Q: The target is the fimbrial-type adhesion domain-containing protein from Winslowiella iniecta: MKKVFTTLGALAALVMAQQAFAADGTVNFTGSIVNAPCNVIIGDLNQTVQLGQVRTAKFTAVGSKSDPQPFSIKLENCDISGTDPLTKVTIQFDGDPVPGPGTGNSTLFGVGLATSAAKNVGVEIADYRTNTRINNGVPSAVFDLAPGQTTLRFISSYVSTAAAVIPGTGNATAQFSLVYQ

The starting minibinder is: GDFDGPGSFTARLERRGDRVDVVLRNEEGIEIAIRNVLANEKSREFNFDYYRLNADGEIEDPKPKHATLTLDTPEQYRAFAAMVEAAERANQ

A model of the two together, with the target as the first chain:
């Protein structure tokens, strides 16, 4: 019963890993594994999109947006050959929503609840092809896979959720998952 | 087959050279080492590269395959995530 703690430095991380190996036992899981035709390139497994510093004067009405910043998720080694190949993909981004009862708040990504965080603003992720919001927690429109490499392209912006945006930090985090079909 | 479909599997951490890998073993005894893991807690999903291991615990083909694992329960998701995180910390 190895617990918990401690925040350990690099040497301590190695000690924890060695202790985990010394702890005799296996962990049992149940679930489903589905092979995927592609992988996400290593550089896009954990990327940061810089939205820049944006003055609150830019947000003149509810739903005002900062300048869009493009980003992409690249898939490589795509193999869509063979019998009944998977040729399509959807992506879902999941994160904390913008808090409060406002219409659309749940479709945006919140910037945190710290006193230093901006208020009445969220982060949008949109499909680059259509400039349509990909709602937090909802699958995207379909992308067609190309053999070899496929690039999923998006736009991100700040979006005001109330008449007055309160300045502060604007850091949102989303995880994503891919479903092939 | 391959390491796919619904079912039960076990997971363990295993040192391989200078790396620590998460190794999955299915009911047929097929083992894979997984790497480059993306986690999504809401969907209880992990996307990863994987390498099939031979009977000697060696990677059979250096060209990885790719898969999505969905865990049946949030508790299993958290347990699996903890193993992935431990391996990632060990490899830093």
């Amino acid at each position: 019963m190895k617990k918990v703690f401690t925040t350990l430095g690099a040497l301590a991380a190695l000690v924890m890993a060695q202790q985990a190996f010394a702890a005799d036992g296996t962990v049992n899981f149940t679930g489903s594994i589905v092979n995927a035709p592609c992988n996400v390139i290593i550089g896009d497994l954990n990327q940061t999109v810089q939205l820049g510093q944006v003055r609150t004067a830019k947000f003149t009405a509810v739903g005002s947006k900062s300048d869009p910043q493009p980003f992409s998720i690249k898939l490589e080694n795509c193999d869509i050959s063979g019998t009944d190949p998977l040729t399509k993909v959807t992506i879902q981004f999941d994160g904390d929503p913008v808090p409060g009862p406002g219409t659309g708040n749940s479709t945006l990504f919140g910037v945190g609840l710290a006193t230093s965080a901006a208020k009445n603003v969220g982060v949008e992720i949109a499909d680059y092809r259509t400039n349509t919001r990909i709602n937090n927690g909802v699958p995207s429109a379909v992308f067609d896979l190309a053999p070899g490499q496929t690039t999923l392209r998006f736009i991100s912006s700040y979006v005001s959720t109330a008449a007055a945006v309160i300045p502060g930090t604007g850091n949102a985090t989303a995880q994503f998952s891919l479903v092939y079909q | 087959g391959d390491f796919d479909g619904p079912g039960s599997f076990t997971a363990r951490l295993e040192r391989r050279g200078d790396r620590v890998d998460v190794v999955l073993r299915n009911e047929e005894g097929i083992e894979i080492a997984i790497r480059n893991v993306l986690a999504n807690e809401k969907s209880r999903e992990f996307n990863f590269d994987y390498y099939r291991l031979n009977a000697d615990g060696e990677i059979e083909d250096p060209k990885p395959k790719h898969a999505t694992l969905t865990l049946d329960t949030p508790e299993q998701y958290r347990a699996f995530a903890a193993m992935v995180e431990a391996a990632e910390r060990a490899n830093q």

A: All structures and binding effects here, however plausible, are computed rather than measured.

Q: The binder's loop residue Glu41 hydrogen-bonds through its backbone to target Gln175. Is the Glu41Ile variant going to bind worse?

A: Yes, far worse by prediction, with no reliable placement on the target. A branched, hydrophobic side chain may suit this loop poorly.

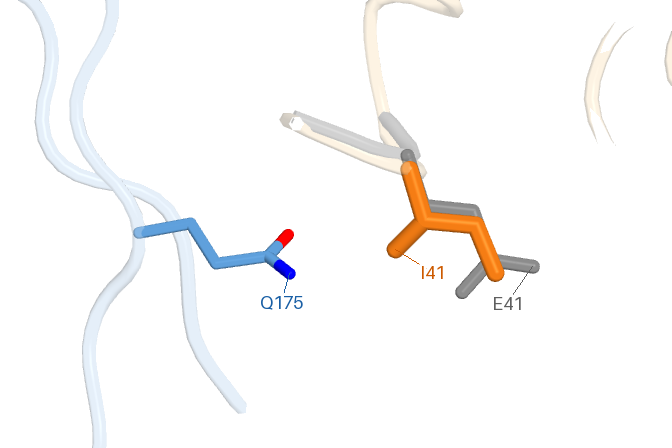
Glu41Ile beside target Gln175, with the old side chain gray, the new one orange and the target blue. Dashes in these pictures mark polar contacts in a single prediction; the text follows the consensus of the predictions, so the two can differ.

Q: Ala79, in the binder's helix, rests against target Phe29. Does Ala79Met favour binding or disfavour it?

A: Neither, the predictions suggest. Methionine also reaches target Val27, without evident benefit, so the starting design remains the baseline.

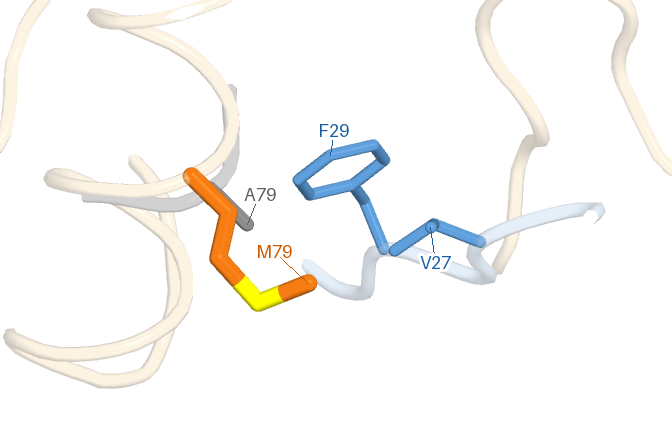
Ala79Met with target Val27 and Phe29.

Q: The binder's strand residue Ala67 only grazes target Ile33 through Ala36. Would Ala67Lys hurt binding?

A: Yes, it's predicted to hurt badly, leaving no dependable bound structure. There may be no room for a long, charged side chain.

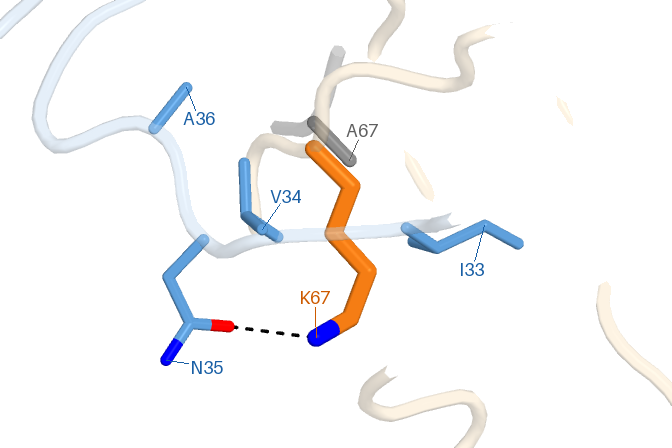
Ala67Lys with target Ile33 through Ala36.

Q: Asn40, on a binder strand, hydrogen-bonds to target Asp94 and Ser177. Say whether Asn40Asp raises binding.

A: It doesn't; predicted binding falls sharply, and the binder's placement becomes uncertain. Aspartate lacks the amide's hydrogen-bond donor and probably repels Asp94.

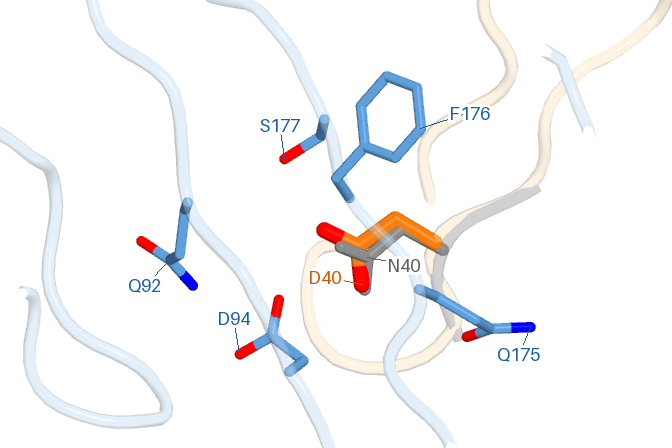
Asn40Asp overlaid on the earlier pose, with target Asp94, Gln175 and Ser177.

Q: Glu14, on the binder's first strand, makes no lasting target contact. Does Glu14Asp retain, exceed or fall short of the baseline's binding?

A: It's expected to retain it. Aspartate makes no lasting contact either and isn't kept.

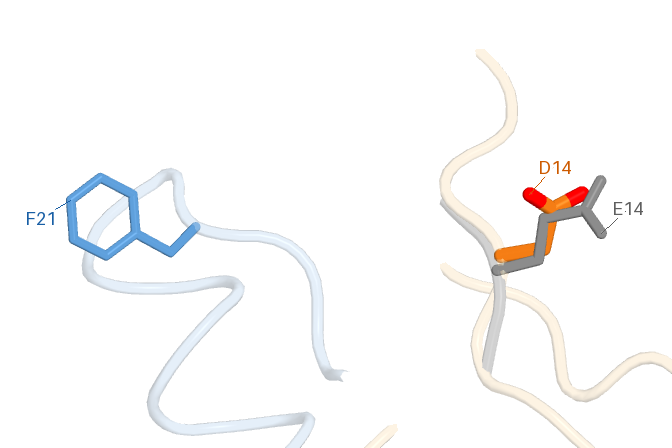
Glu14Asp with target Phe21.

Q: The binder's strand residue Thr68 pairs backbones with target Val34. Is Thr68Ile going to bind worse?

A: No, better by prediction, and it becomes the baseline. Isoleucine keeps the pairing and meets target Tyr180, a hydrophobic contact that likely helps. Elsewhere, binder Ser43 gains a hydrogen bond to target Ser177, while binder Leu38 and Asn40 lose packing against target Val40 and Ser177, respectively.

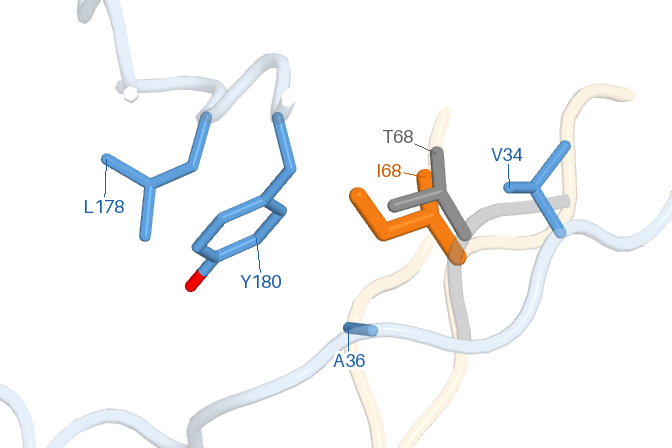
Thr68Ile with target Val34 and Tyr180.

Q: The binder's strand residues Leu69 and Leu71 touch target Ile33 and Phe29, respectively, while its helical Ala82 has no stable contact. Do Leu69Glu, Leu71Thr and Ala82Gly together favour binding or disfavour it?

A: They strongly disfavour it in the predictions, and no convincing complex emerges. Lost hydrophobic packing is plausible, though glycine could also loosen the helix.

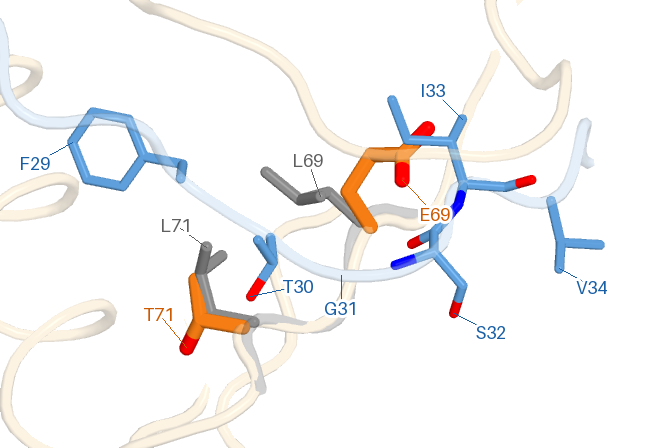
Leu69Glu and Leu71Thr overlaid on the earlier pose, with target Phe29 through Val34.

Q: Binder Asn40 hydrogen-bonds to target Asp94 and Ser177, binder loop residue Lys42 forms a salt bridge with that aspartate, and binder Leu69 touches target Ile33. Would Asn40Gln, Lys42Tyr and Leu69Asn hurt binding?

A: Yes, they're predicted to hurt severely, leaving the binding arrangement unclear. Both polar and hydrophobic contacts may suffer, but no single mutation can be blamed.

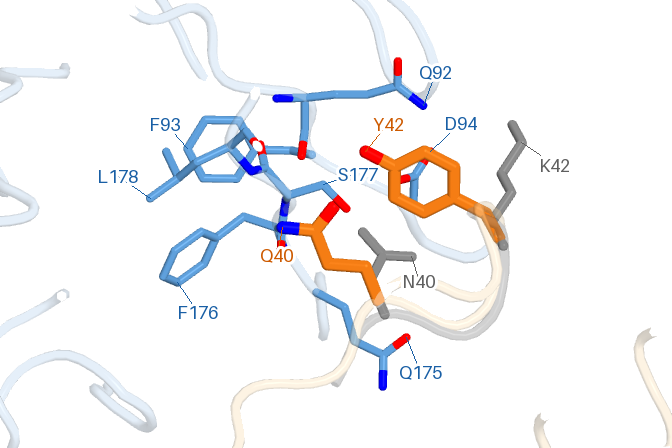
Asn40Gln and Lys42Tyr overlaid on the earlier pose, with target Asp94 and Ser177.

Q: The binder's loop residue Ser43 now hydrogen-bonds to target Ser177. Say whether Ser43Thr raises binding.

A: It does, as modelled, and joins the baseline. The same bond persists, so the contacts don't explain the gain; perhaps the added methyl steadies the loop.

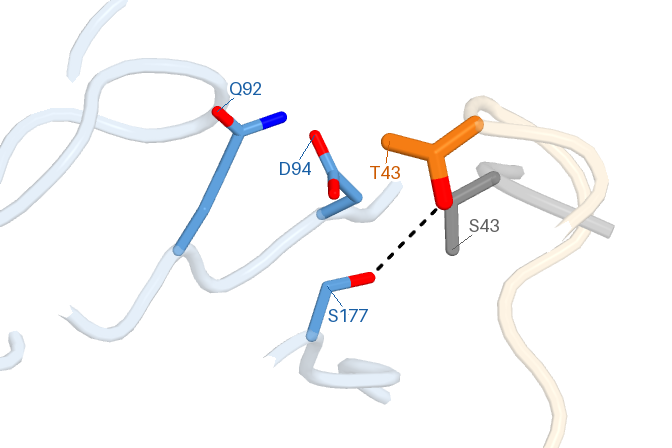
Ser43Thr with target Gln92, Asp94 and Ser177.

Q: Ser8, on the binder's first strand, brushes target Phe29 and Thr30. Does Ser8Pro retain, exceed or fall short of the baseline's binding?

A: It retains it, by prediction. Proline's contact is just as faint, and serine stays.

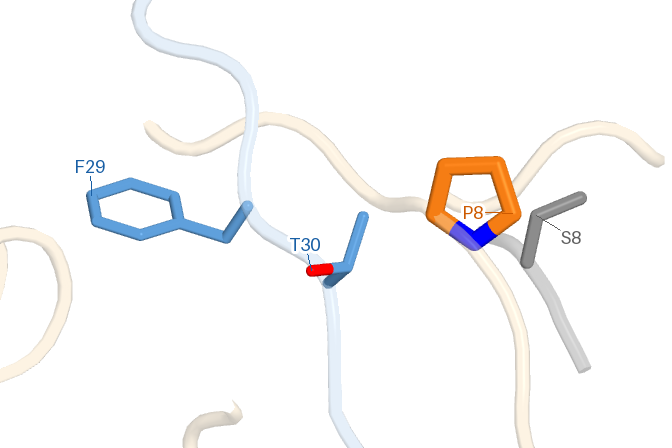
Ser8Pro with target Phe29 and Thr30.

Q: Phe3, in a binder loop, lies against target Ile33. Is Phe3Leu going to bind worse?

A: No, computed binding is about equal. Leucine still covers Ile33, suggesting that a ring is unnecessary, and binder Asn40 regains packing against target Ser177. The baseline is unchanged.

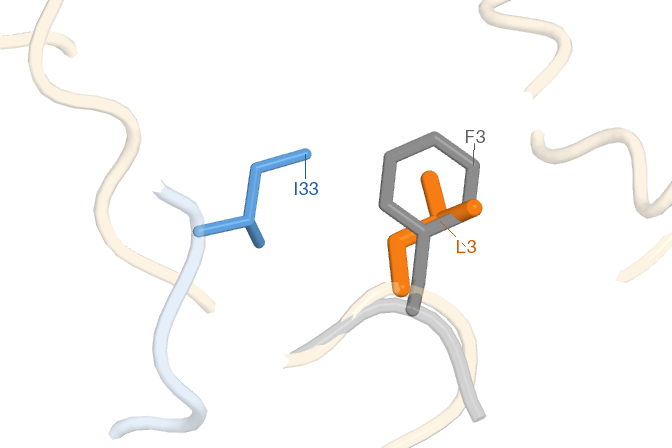
Phe3Leu with target Ile33.

Q: The binder's strand residue Tyr50 hydrogen-bonds to target Asn35. Does Tyr50Glu favour binding or disfavour it?

A: It's predicted to disfavour it. Glutamate holds no steady contact, possibly because it is too short to reach Asn35.

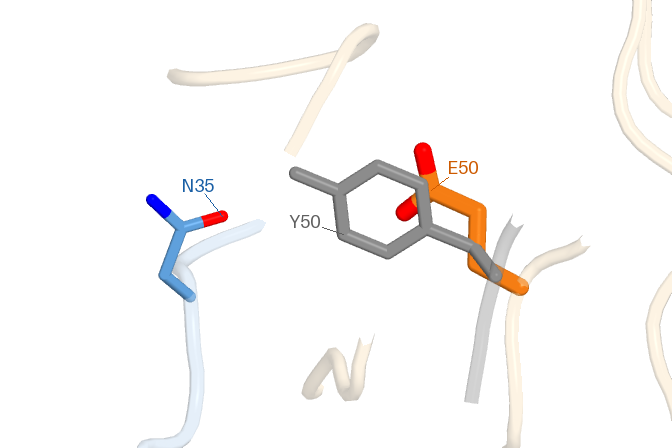
Tyr50Glu with target Asn35.

Q: Pro6, on the binder's first strand, skims target Gly31 and Ser32. Would Pro6Ala hurt binding?

A: No, no real effect is expected. Alanine is similarly peripheral and isn't adopted.

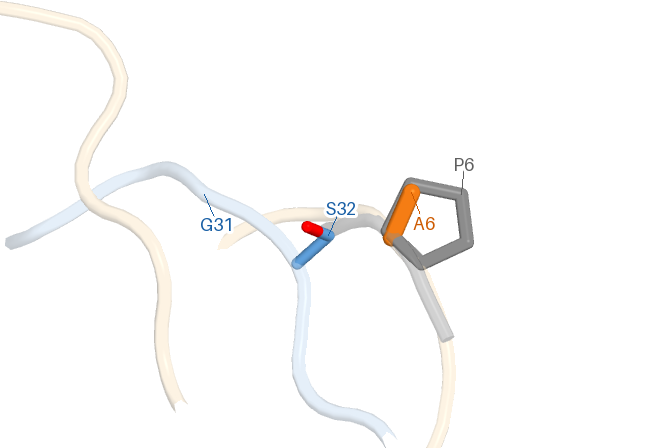
Pro6Ala with target Gly31 and Ser32.

Q: On the binder's strands, Leu13 touches target Ala23, and Leu38 touches target Leu45 and Phe176; its helical Arg89 has no lasting contact. Say whether Leu13Val, Leu38Lys and Arg89Leu raise binding.

A: They don't; they greatly lower predicted binding. Val13 loses its contact, Leu89 makes none, and binder Asn40 stops packing against target Asp94. Lys38 keeps both hydrophobic neighbours, probably a costly setting for a charge, though its effect isn't isolated.

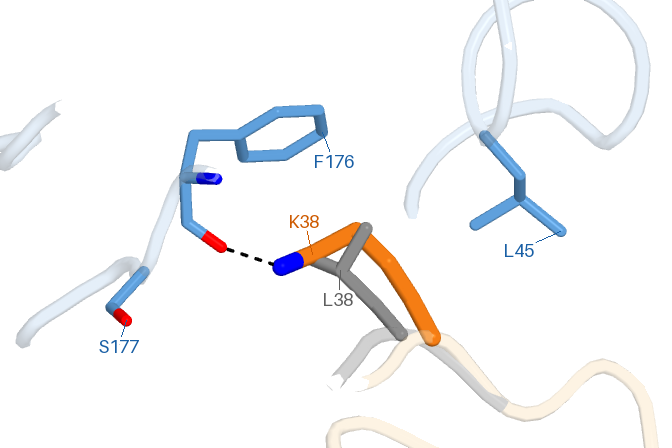
Leu38Lys with target Leu45 and Phe176.

Q: Binder Ile68 pairs with target Val34 and touches target Tyr180. Does Ile68Val retain, exceed or fall short of the baseline's binding?

A: It falls short in the predictions. The pairing survives, but the Tyr180 contact goes. Target Ser177 also loses its hydrogen bond to binder Thr43, while gaining packing from binder Asn40. Valine, like threonine, seems too short to reach Tyr180.

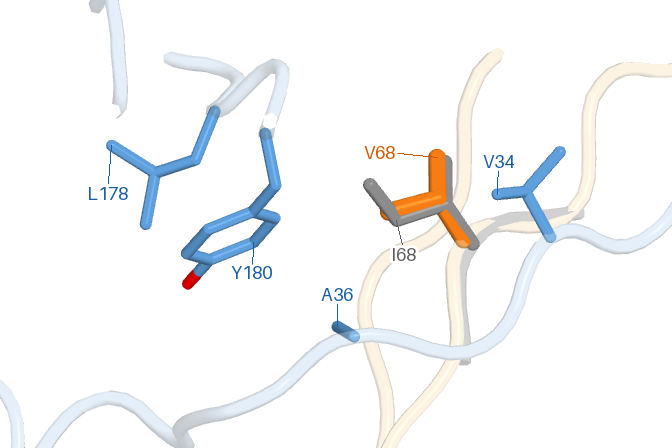
Ile68Val with target Val34 and Tyr180.

Q: In the binder's loops, Phe3 touches target Ile33, and Asn36 touches target Ile42 and Leu45. Its strand residue His66 pairs with target Ala36 and also contacts target Cys38 and Asn39. Is a variant with Phe3Pro, Asn36His and His66Arg going to bind worse?

A: Yes, worse, as modelled. His36 and Arg66 preserve those contacts, Arg66 adds target Val40, and binder Asp49 hydrogen-bonds to target Asn39. However, Pro3 hardly reaches Ile33, and binder Asn40 loses contact with target Phe176. These losses may outweigh the gains, but the mutations' effects can't be separated.

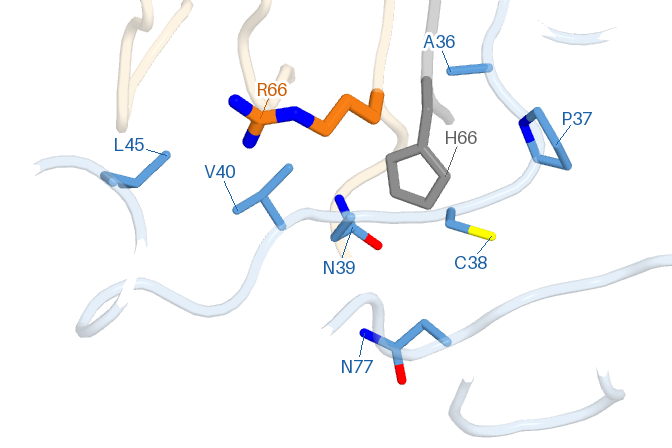
His66Arg with target Ala36 through Val40.

Q: The binder's strand residue Phe9 pairs with and leans on target Phe29, which binder Ala79 also touches. Binder Glu41's backbone bonds to target Gln175. Do Phe9His, Glu41Gln and Ala79Val favour binding or disfavour it?

A: They're predicted to favour it, and all three enter the baseline. His9 keeps the backbone pairing but now rests against target Ile33, while Gln41 and Val79 keep the earlier contacts. Packing may be snugger, though no mutation can be credited alone.

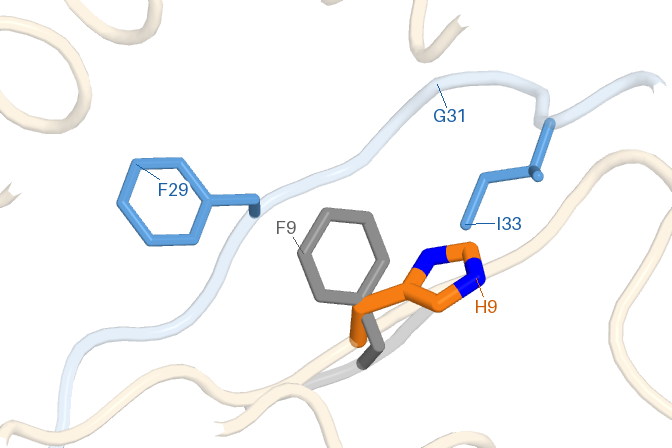
Phe9His with target Phe29, Gly31 and Ile33.

Q: Which design is best overall?

A: The one carrying Phe9His, Glu41Gln, Ser43Thr, Thr68Ile and Ala79Val, which has a confidently modelled interface and far better predicted binding than the start: GDFDGPGSHTARLERRGDRVDVVLRNEEGIEIAIRNVLANQKTREFNFDYYRLNADGEIEDPKPKHAILTLDTPEQYRVFAAMVEAAERANQ

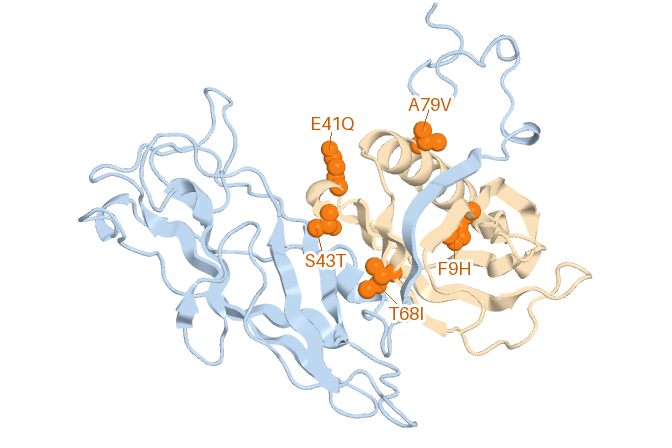
The final complex, with the target pale blue, the binder pale orange and side chains that differ from the start as orange spheres.

Q: What does this target want from a binder?

A: The predictions favour backbone pairing along target Val27 to Ala36, with hydrophobic cover for target Phe29 and Ile33 from binder positions 3, 69 and 71 and the helix. Binder position 68 does best with isoleucine, long enough to reach target Tyr180, and leucine at 38 appears to suit target Leu45 and Phe176.

On the polar side, they favour the binder's neutral Asn40, positive Lys42 and hydroxyl-bearing Thr43 around target Asp94 and Ser177, plus binder Tyr50 reaching target Asn35.

They argue against acids at binder positions 40 and 50, isoleucine at 41 and lysine at 67. Polar replacements for the leucines at 38, 69 and 71 also look unfavourable, though that evidence comes only from combined mutations.